Mutating a nanobody against a bacterial STAS domain-containing protein

The target is a bacterial STAS domain-containing protein: MENKNFTLNFKTSGTVTIVEFSGYLAAGVTERLVPEVESRLVQGCRNFLFDFRGVTMLESAAVAGILSTTEKIVDERQGYLAFCNLNDVSQRVLEMVGVFLYAGCFDTAEEAIAEMTD

The starting nanobody, numbered sequentially along its chain, is: DVQLQESGGGLVQAGGSLRLSCAASGSISSFNVMGWWRQAPGKEREFVARILGGRIRELADSVKGRFTISIDSAENTLALQMNRLKPEDTAVYYCFARGGGSYWGQGTQVTVSS

Predicted complex (target, then binder):
């Protein structure tokens, strides 16, 4: 089995809540991501950026958690979400499951933040 | 049930312009995502442009600098201004909206002759 370690780091740029994903995204992502995003939604945060710069692998169980979180932000709480710094494989996977009907996709965090704070 | 109706498609010569409009049966402000996708014969439907939260605009690389997306709240319409059209832009263009569910228009044909 490969080493399936990952980290999530939450930070803020203006009104944008940034979630920095790093490492091997597997089943454990959902248990970390969902409650932390829900906490920020309860606090009134509505603008989320998922930064994939550090992501090396994205398994289907992690994709399911990301989809669930995207729906919670966009559909339930009327917020918006974008992704950035996706490698080709991660982008194809997220595109196949239809996430970019719900969320934006920018090349870099800087580009995304500029559009989201305006 | 939300209904989306596109208009403004047609035949245009390369280098020309068209403006597509999408009328919504419900308030356009109720949608978190609105946008345009297109499908050329024998190809998959592809993203063209969208507005997130009524303000955040994203365009596909292939149309940046040529297309502009906008919302007219007074007319309750989503618009796509298409300039410097190329034969590669020939497709059926679909309006899309998301807010509590996903909704697609019927599509409008855009044909760009060389």
């Amino acid at each position: 089995m490969e080493n399936k370690n990952f980290t999530l780091n939450f930070k803020t740029s203006g009104t944008v809540t940034i979630v920095e994903f790093s490492g091997y995204l597997a089943a454990g992502v959902t248990e970390r991501l969902v409650p932390e995003v829900e906490s920020r939604l309860v606090q009134g945060c509505r603008n989320f950026l998922f930064d994939f710069r550090g992501v090396t692998m994205l398994e289907s169980a992690a994709v399911a958690g990301i989809l669930s979180t995207t729906e919670k932000i966009v559909d339930e709480r009327q917020g918006y979400l974008a992704f950035c710094n996706l490698n080709d494989v991660s982008q194809r996977v997220l595109e196949m499951v239809g996430v970019f009907l719900y969320a934006g996709c920018f090349d870099t965090a800087e580009e995304a933040i500029a559009e989201m704070t305006d | 049930d939300v209904q989306l109706q596109e208009s403004g498609g047609g035949l245009v010569q390369a280098g020309g312009s068209l403006r597509l409009s999408c009328a919504a049966s419900g308030s356009i402000s109720s949608f978190n995502v609105m946008g345009w996708w297109r499908q050329a014969p024998g190809k998959e439907r592809e993203f063209v442009a969208r507005i997130l939260g009524g303000r955040i605009r994203e365009l596909a690389d292939s149309v940046k600098g040529r297309f502009t997306i906008s919302i007219d709240s007074a007319e309750n319409t989503l618009a796509l201004q298409m300039n410097r059209l190329k034969p590669e832009d020939t497709a059926v263009y679909y309006c899309f909206a998301r807010g509590g569910g996903s909704y697609w228009g019927q599509g409008t044909q855009v044909t760009v002759s060389s």

The structures described here, like every gain, loss and tie in binding, are computational estimates rather than measurements.

Problem. What consequence does L52W, in the binder's CDR2, have for predicted binding to the target?

Solution. Essentially none, so the starting design remains the template, the best design so far. Leucine touches target A103. Tryptophan also reaches Y80 and G104 and hydrogen-bonds to the backbone of target Y102, but the broader contact brings no evident benefit.

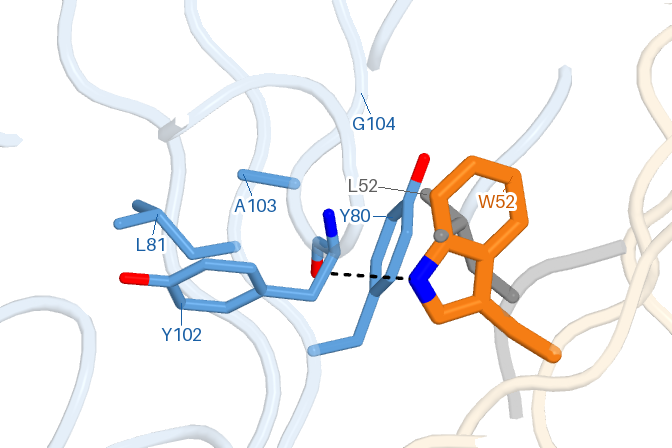
L52W, with the old side chain gray, the new one orange, and target Y80, Y102, A103 and G104 blue. Dashes in these pictures mark polar contacts in a single prediction; the text follows the consensus of the predictions, so the two can differ.

Problem. Evaluate how R50N, in CDR2, affects this binder compared with the template.

Solution. It is predicted to match the template, which is kept. Arginine rests against target F100 and hydrogen-bonds to its backbone, whereas the shorter asparagine only grazes F100 and A103. The arginine's contacts appear dispensable in this setting.

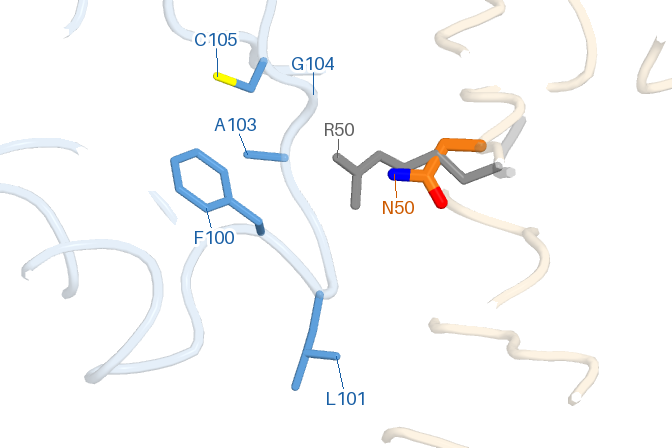
R50N beside target F100, L101 and A103.

Problem. Answer with up, down, or flat: how does the framework mutation F96N affect computed binding?

Solution. Down. Binder F96 lies against target L101, and with asparagine the candidate cannot be placed reliably on the target. A small polar amide is probably a poor substitute for a ring covering a hydrophobic leucine.

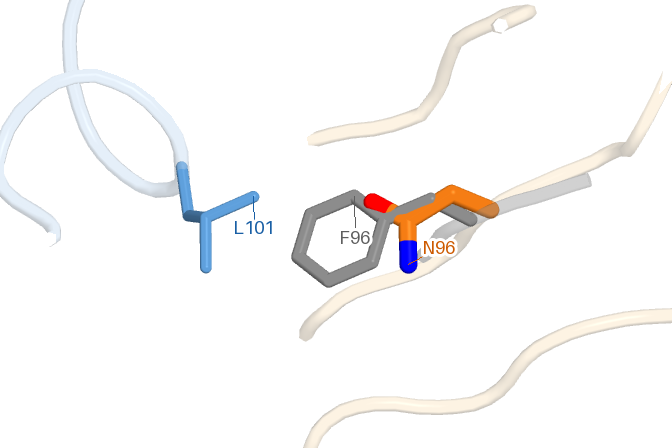
F96N beside target L101.

Problem. For modelled binding, is G53S in CDR2 an upgrade or a downgrade?

Solution. Neither; it is a sideways move, and glycine stays. Glycine has only marginal contact with target Y80, and serine merely brushes G79 and Y80. A small side chain seems to fit without contributing much.

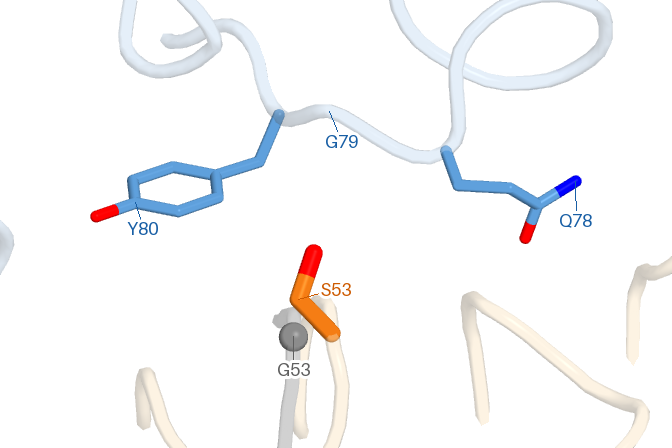
G53S near target Q78, G79 and Y80.

Problem. If the binder carried N32F in CDR1 and I56L in CDR2, would its predicted binding get stronger?

Solution. No, it is expected to weaken greatly. In the template, N32 hydrogen-bonds to the backbone of target V74 and G79, while I56 nestles against target Y80, E115 and M116. The candidate has no dependable bound structure. Phenylalanine lacks the hydrogen-bonding amide and leucine branches differently from isoleucine, so either could be responsible.

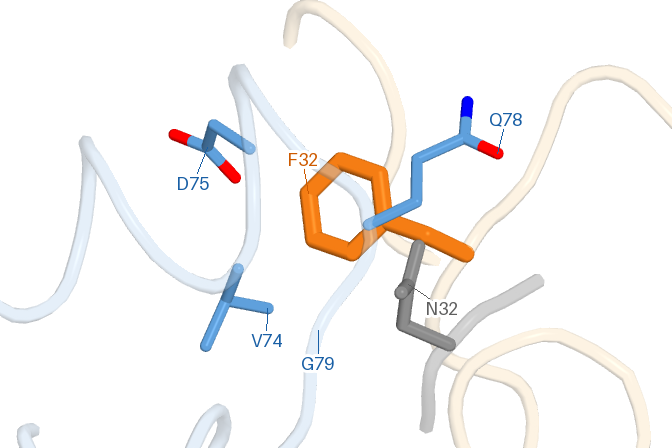
N32F near target V74, D75 and G79.

Problem. Would L52Y with E58N, both in CDR2, help or hurt the modelled interaction?

Solution. Help, and this candidate becomes the template. Where leucine meets only target A103, tyrosine spreads over Y80, Y102, A103 and G104 and hydrogen-bonds to the backbone of L81, Y102, A103 and G104. Binder N58 keeps the glutamate's contacts with target G104 and C105, including the hydrogen bond to the C105 backbone, while shedding a charge and reaching F106. Binder R50 also gains contact with target A103. The credit cannot be divided between the mutations.

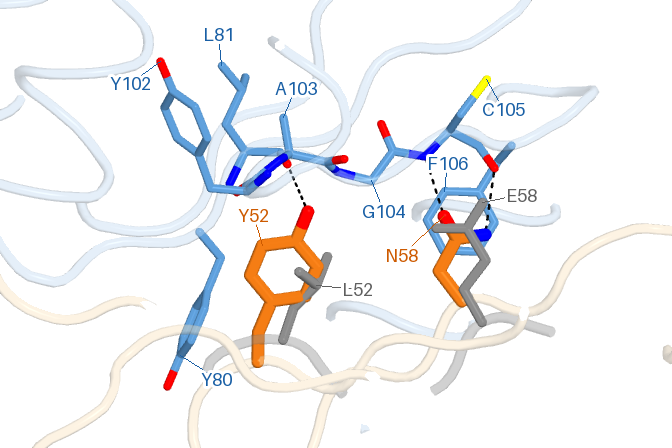
L52Y and E58N with target Y80, L81 and Y102 through F106.

Problem. What consequence do Y52L and N58V together have for predicted binding?

Solution. It becomes weaker, and the binding geometry is uncertain. The mutations remove the tyrosine's ring and hydroxyl along with the amide that bonds to target C105. Both replacements are nonpolar, so lost hydrogen bonding may contribute, though the pair does not show where.

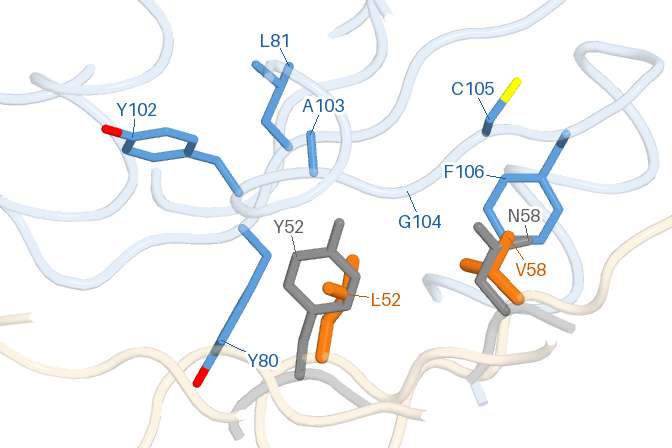
Y52L and N58V with target Y80, A103, C105 and F106.

Problem. Evaluate how Y52F affects this binder compared with the template.

Solution. It is predicted to outperform the template and replaces it. Phenylalanine keeps the ring against target Y80, Y102, A103 and G104 but gives up the backbone hydrogen bonds. Those bonds may not repay the cost of taking a hydroxyl out of water.

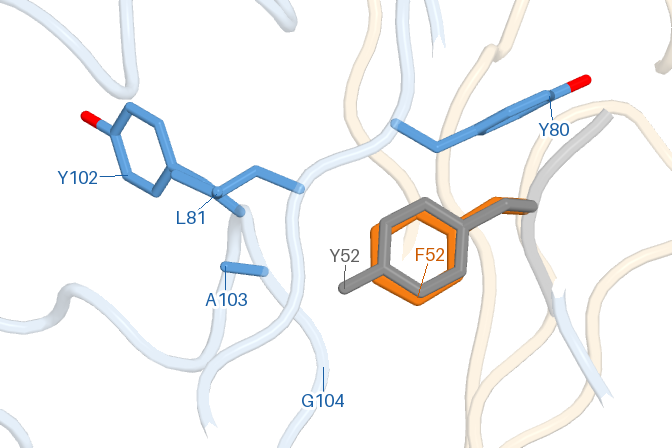
Y52F among target Y80, L81, Y102, A103 and G104.

Problem. Up, down, or flat: how does F96G affect computed binding?

Solution. Sharply down. Glycine has no side chain to replace the ring against target L101, and it makes no lasting contact with the target. Together with F96N, this suggests that the position needs hydrophobic bulk.

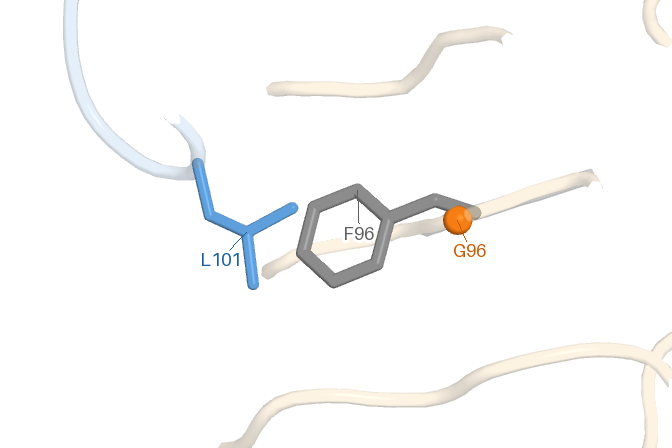
F96G beside target L101.

Problem. For modelled binding, is R50L with F52W an upgrade or a downgrade?

Solution. A downgrade. Binder R50 hydrogen-bonds to the backbone of target F100 and A103, whereas leucine only skims L101 and A103. Tryptophan retains the phenylalanine's contacts with target Y80 and Y102 but loses A103 and G104. Since R50N and L52W are each neutral in the starting design, the cost may come from loosening both positions at once.

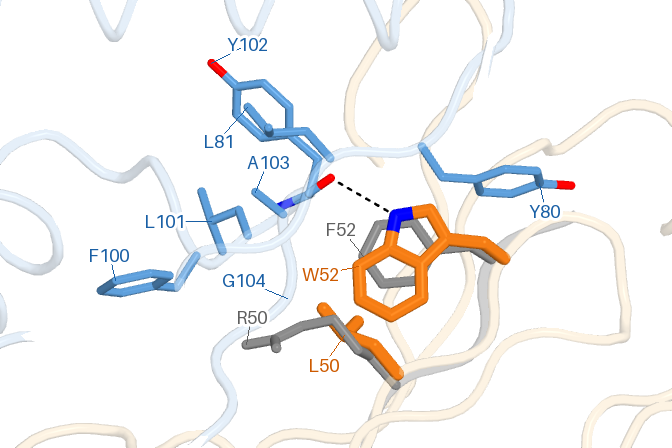
R50L and F52W with target Y80 and F100 through G104.

Problem. If the binder carried F52I, would its predicted binding get stronger?

Solution. Yes, and I52 enters the template. Isoleucine keeps only target Y80 from the ring's contacts. Elsewhere, binder I56 gains target F106, binder N32 trades its hydrogen bond to target V74 for packing, and binder R50 loses its bond to target A103. These contacts do not clearly explain the gain, although a compact, beta-branched side chain might let the loop settle better.

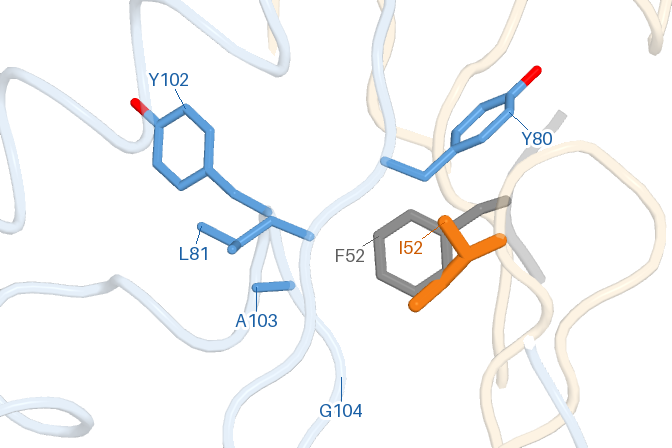
F52I among target Y80, Y102, A103 and G104.

Problem. Would N58G in CDR2 with R98F in CDR3 help or hurt the modelled interaction?

Solution. Hurt, badly, and no convincing complex emerges. Glycine removes the side chain that bonds to target C105 and touches F106. Phenylalanine cannot reproduce the arginine's salt bridge with target D75 or its hydrogen bond to Y102. Separate polar anchors disappear together, so neither mutation can be blamed alone.

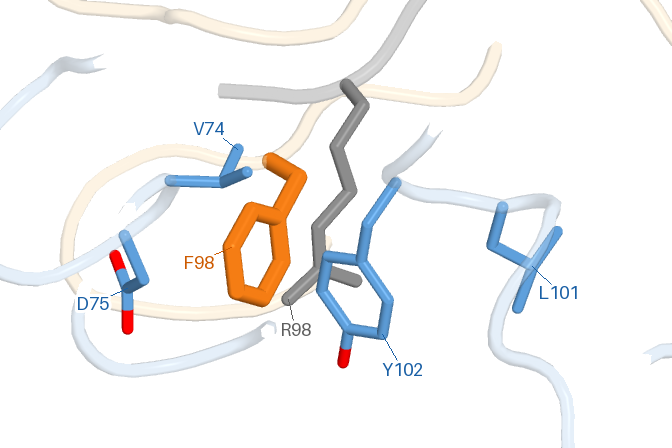
R98F near target V74, D75 and Y102.

Problem. What consequence do I56Y and N58D, both in CDR2, have for predicted binding?

Solution. It becomes much weaker, and the binder shifts on the target. Tyrosine touches target Y80 and hydrogen-bonds to N47, abandoning the isoleucine's contacts with F106, E115 and M116. Aspartate bonds to target Y80 instead of C105. Binder R55 and R57 lose hydrogen bonds to target M116 and E115, respectively, and binder D61 approaches the likewise negative target E111. The new bonds apparently cannot compensate for displacing the loop.

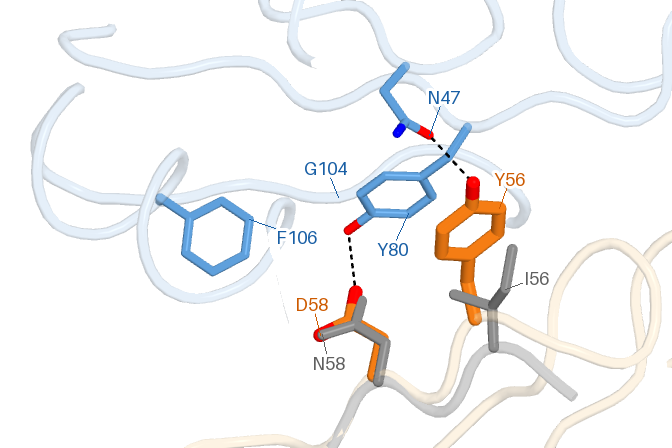
I56Y and N58D, with the old binder laid onto the new pose, near target N47, Y80, G104 and F106.

Problem. Evaluate how R55H in CDR2 with F96D in the framework affects this binder compared with the template.

Solution. It is predicted to fall far short, with no trustworthy placement. In the template, R55 hydrogen-bonds to the backbone of target M116, which histidine may be too short to reach. Aspartate puts a charge where a ring covers target L101. The other mutations at binder position 96 make F96D a likely contributor, but R55H is not tested alone.

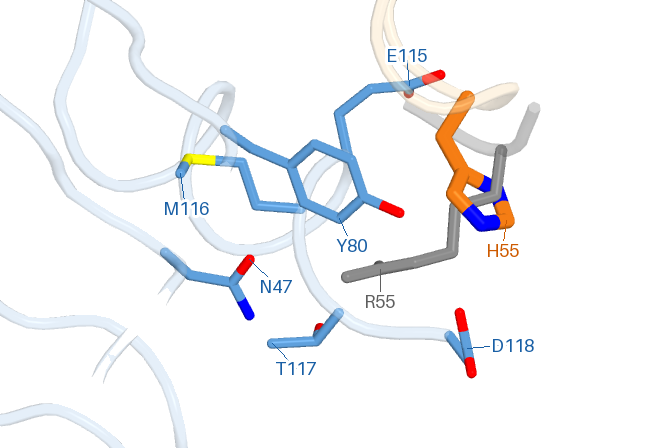
R55H near target E115, M116 and D118.

Problem. Up, down, or flat: how does G53L in CDR2 with S102Y in CDR3 affect computed binding?

Solution. Far down. Both original residues scarcely meet the target, whereas leucine presses against target G79 and the new tyrosine against target L101 and Y102. Binder R55 loses its bond to target M116 and binder R50 its contact with target G104, while binder N32, R50 and N58 gain other contacts. Added bulk may strain the fit, but the contacts do not account for so large a loss.

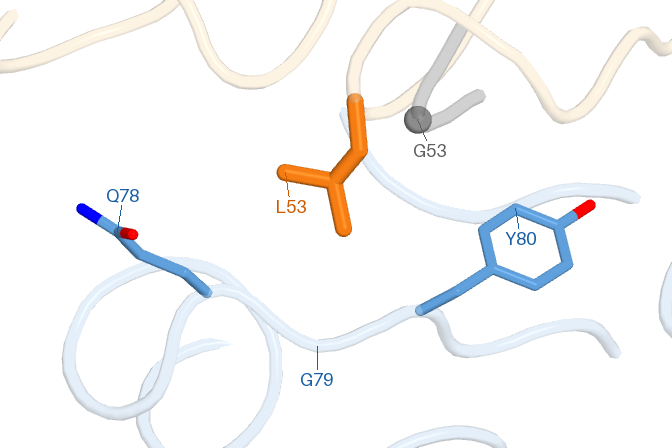
G53L near target Q78, G79 and Y80.

Problem. For modelled binding, is R50E with N58D an upgrade or a downgrade?

Solution. A severe downgrade, leaving the bound arrangement unresolved. Binder R50 and N58 hydrogen-bond to the backbone of target F100 and C105, respectively. Carboxylates cannot donate such bonds, and they may be repelled by a target surface carrying D107, E111 and E115. The neutral R50N result suggests that losing arginine is not the whole explanation.

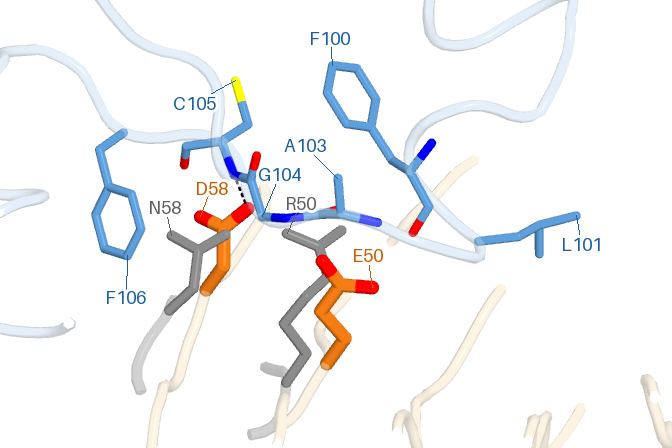
R50E and N58D with target F100, A103, C105 and F106.

Problem. If the binder carried R55I and R98M, would its predicted binding get stronger?

Solution. No, it is expected to weaken considerably. Isoleucine loses the hydrogen bond to target M116 and only brushes Y80 and E115. Methionine still touches target Y102 but forfeits the hydrogen bond to it and the salt bridge with D75. Despite some gains elsewhere, binder I56 also loses target F106 and E115. Lost polar contacts and reduced positive charge are both plausible causes.

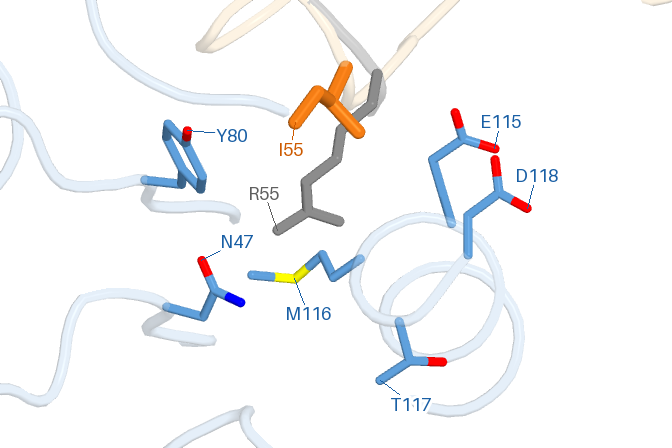
R55I near target Y80, E115, M116 and D118.

Problem. Would N58L help or hurt the modelled interaction?

Solution. Hurt, by a wide margin, and the candidate finds no reliable orientation. Leucine is close to asparagine in size but cannot make its side-chain hydrogen bond to the backbone of target C105. This single mutation points to a need for a polar group here, consistent with the losses in the pairs containing N58V and N58G.

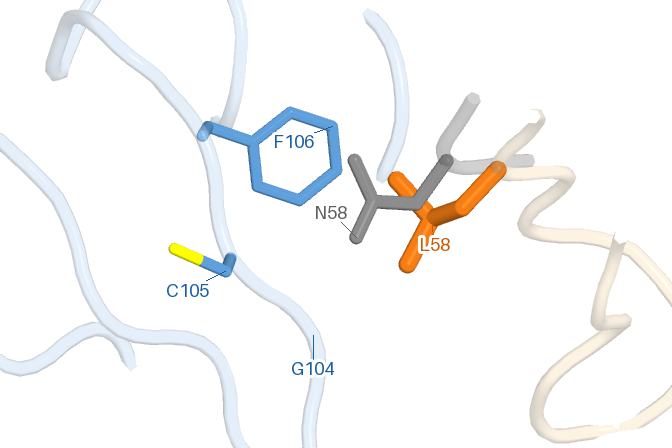
N58L beside target G104, C105 and F106.

Problem. What consequence does R98Y, in CDR3, have for predicted binding?

Solution. It becomes much stronger, and the mutation is kept. Tyrosine replaces the salt bridge to target D75 with a hydrogen bond and lies against V74, D75 and Y102, though the hydrogen bond to Y102 goes. Binder N32 moves its packing from target V74 to Y80, binder R50 regains its bond to target A103, and binder N58 regains target G104. A ring with a polar tip seems to suit this site better than a positive charge. Phenylalanine and methionine, each tried only in a pair, lack that tip.

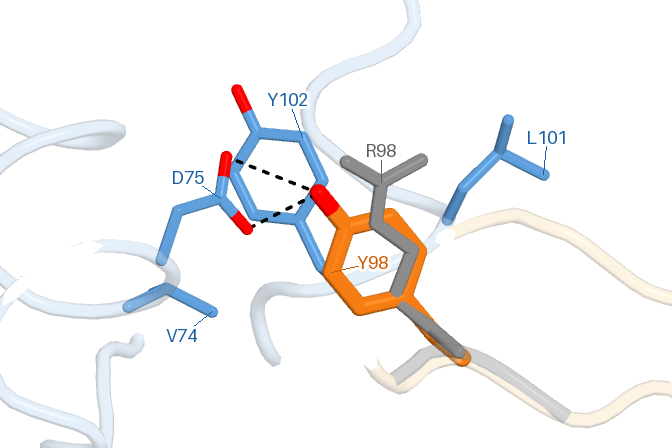
R98Y near target V74, D75 and Y102.

The best design overall carries L52I, E58N and R98Y and is predicted to bind far better than the start, with a confidently modelled interface: DVQLQESGGGLVQAGGSLRLSCAASGSISSFNVMGWWRQAPGKEREFVARIIGGRIRNLADSVKGRFTISIDSAENTLALQMNRLKPEDTAVYYCFAYGGGSYWGQGTQVTVSS

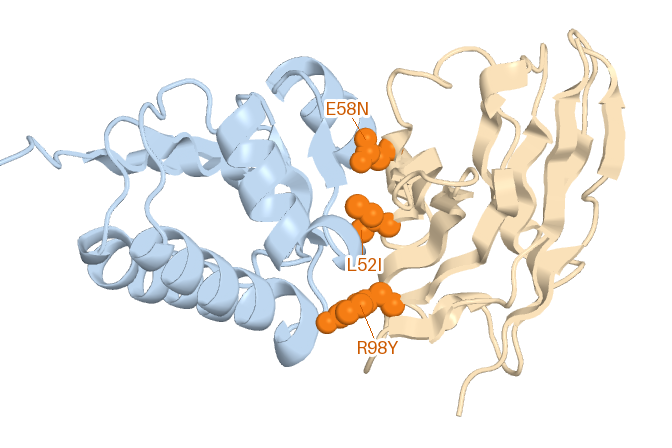
The final complex, with the target pale blue, the binder pale orange, and the side chains of L52I, E58N and R98Y as orange spheres.

The predictions favor a binder that covers target L101 with aromatic framework residues: W37, W104 and F96, the last of which tolerates neither asparagine nor glycine. At binder position 98 they favor tyrosine, which packs against target V74 and Y102 while bonding to D75. At position 58 they favor a neutral amide that bonds to the backbone of target C105. Position 52 does best with a compact hydrophobic isoleucine against target Y80, even though rings touch more of the target.

Binder N32, R55 and I56 appear worth keeping, the first two for hydrogen bonds to the target backbone and the last for hydrophobic packing, although the evidence comes only from paired mutations. Position 50 accepts asparagine and position 53 serine, at least in the starting design. The predictions disfavor small or polar residues at 96, nonpolar residues at 58, new acidic residues in CDR2, and bulk added at binder positions 53 and 102 together.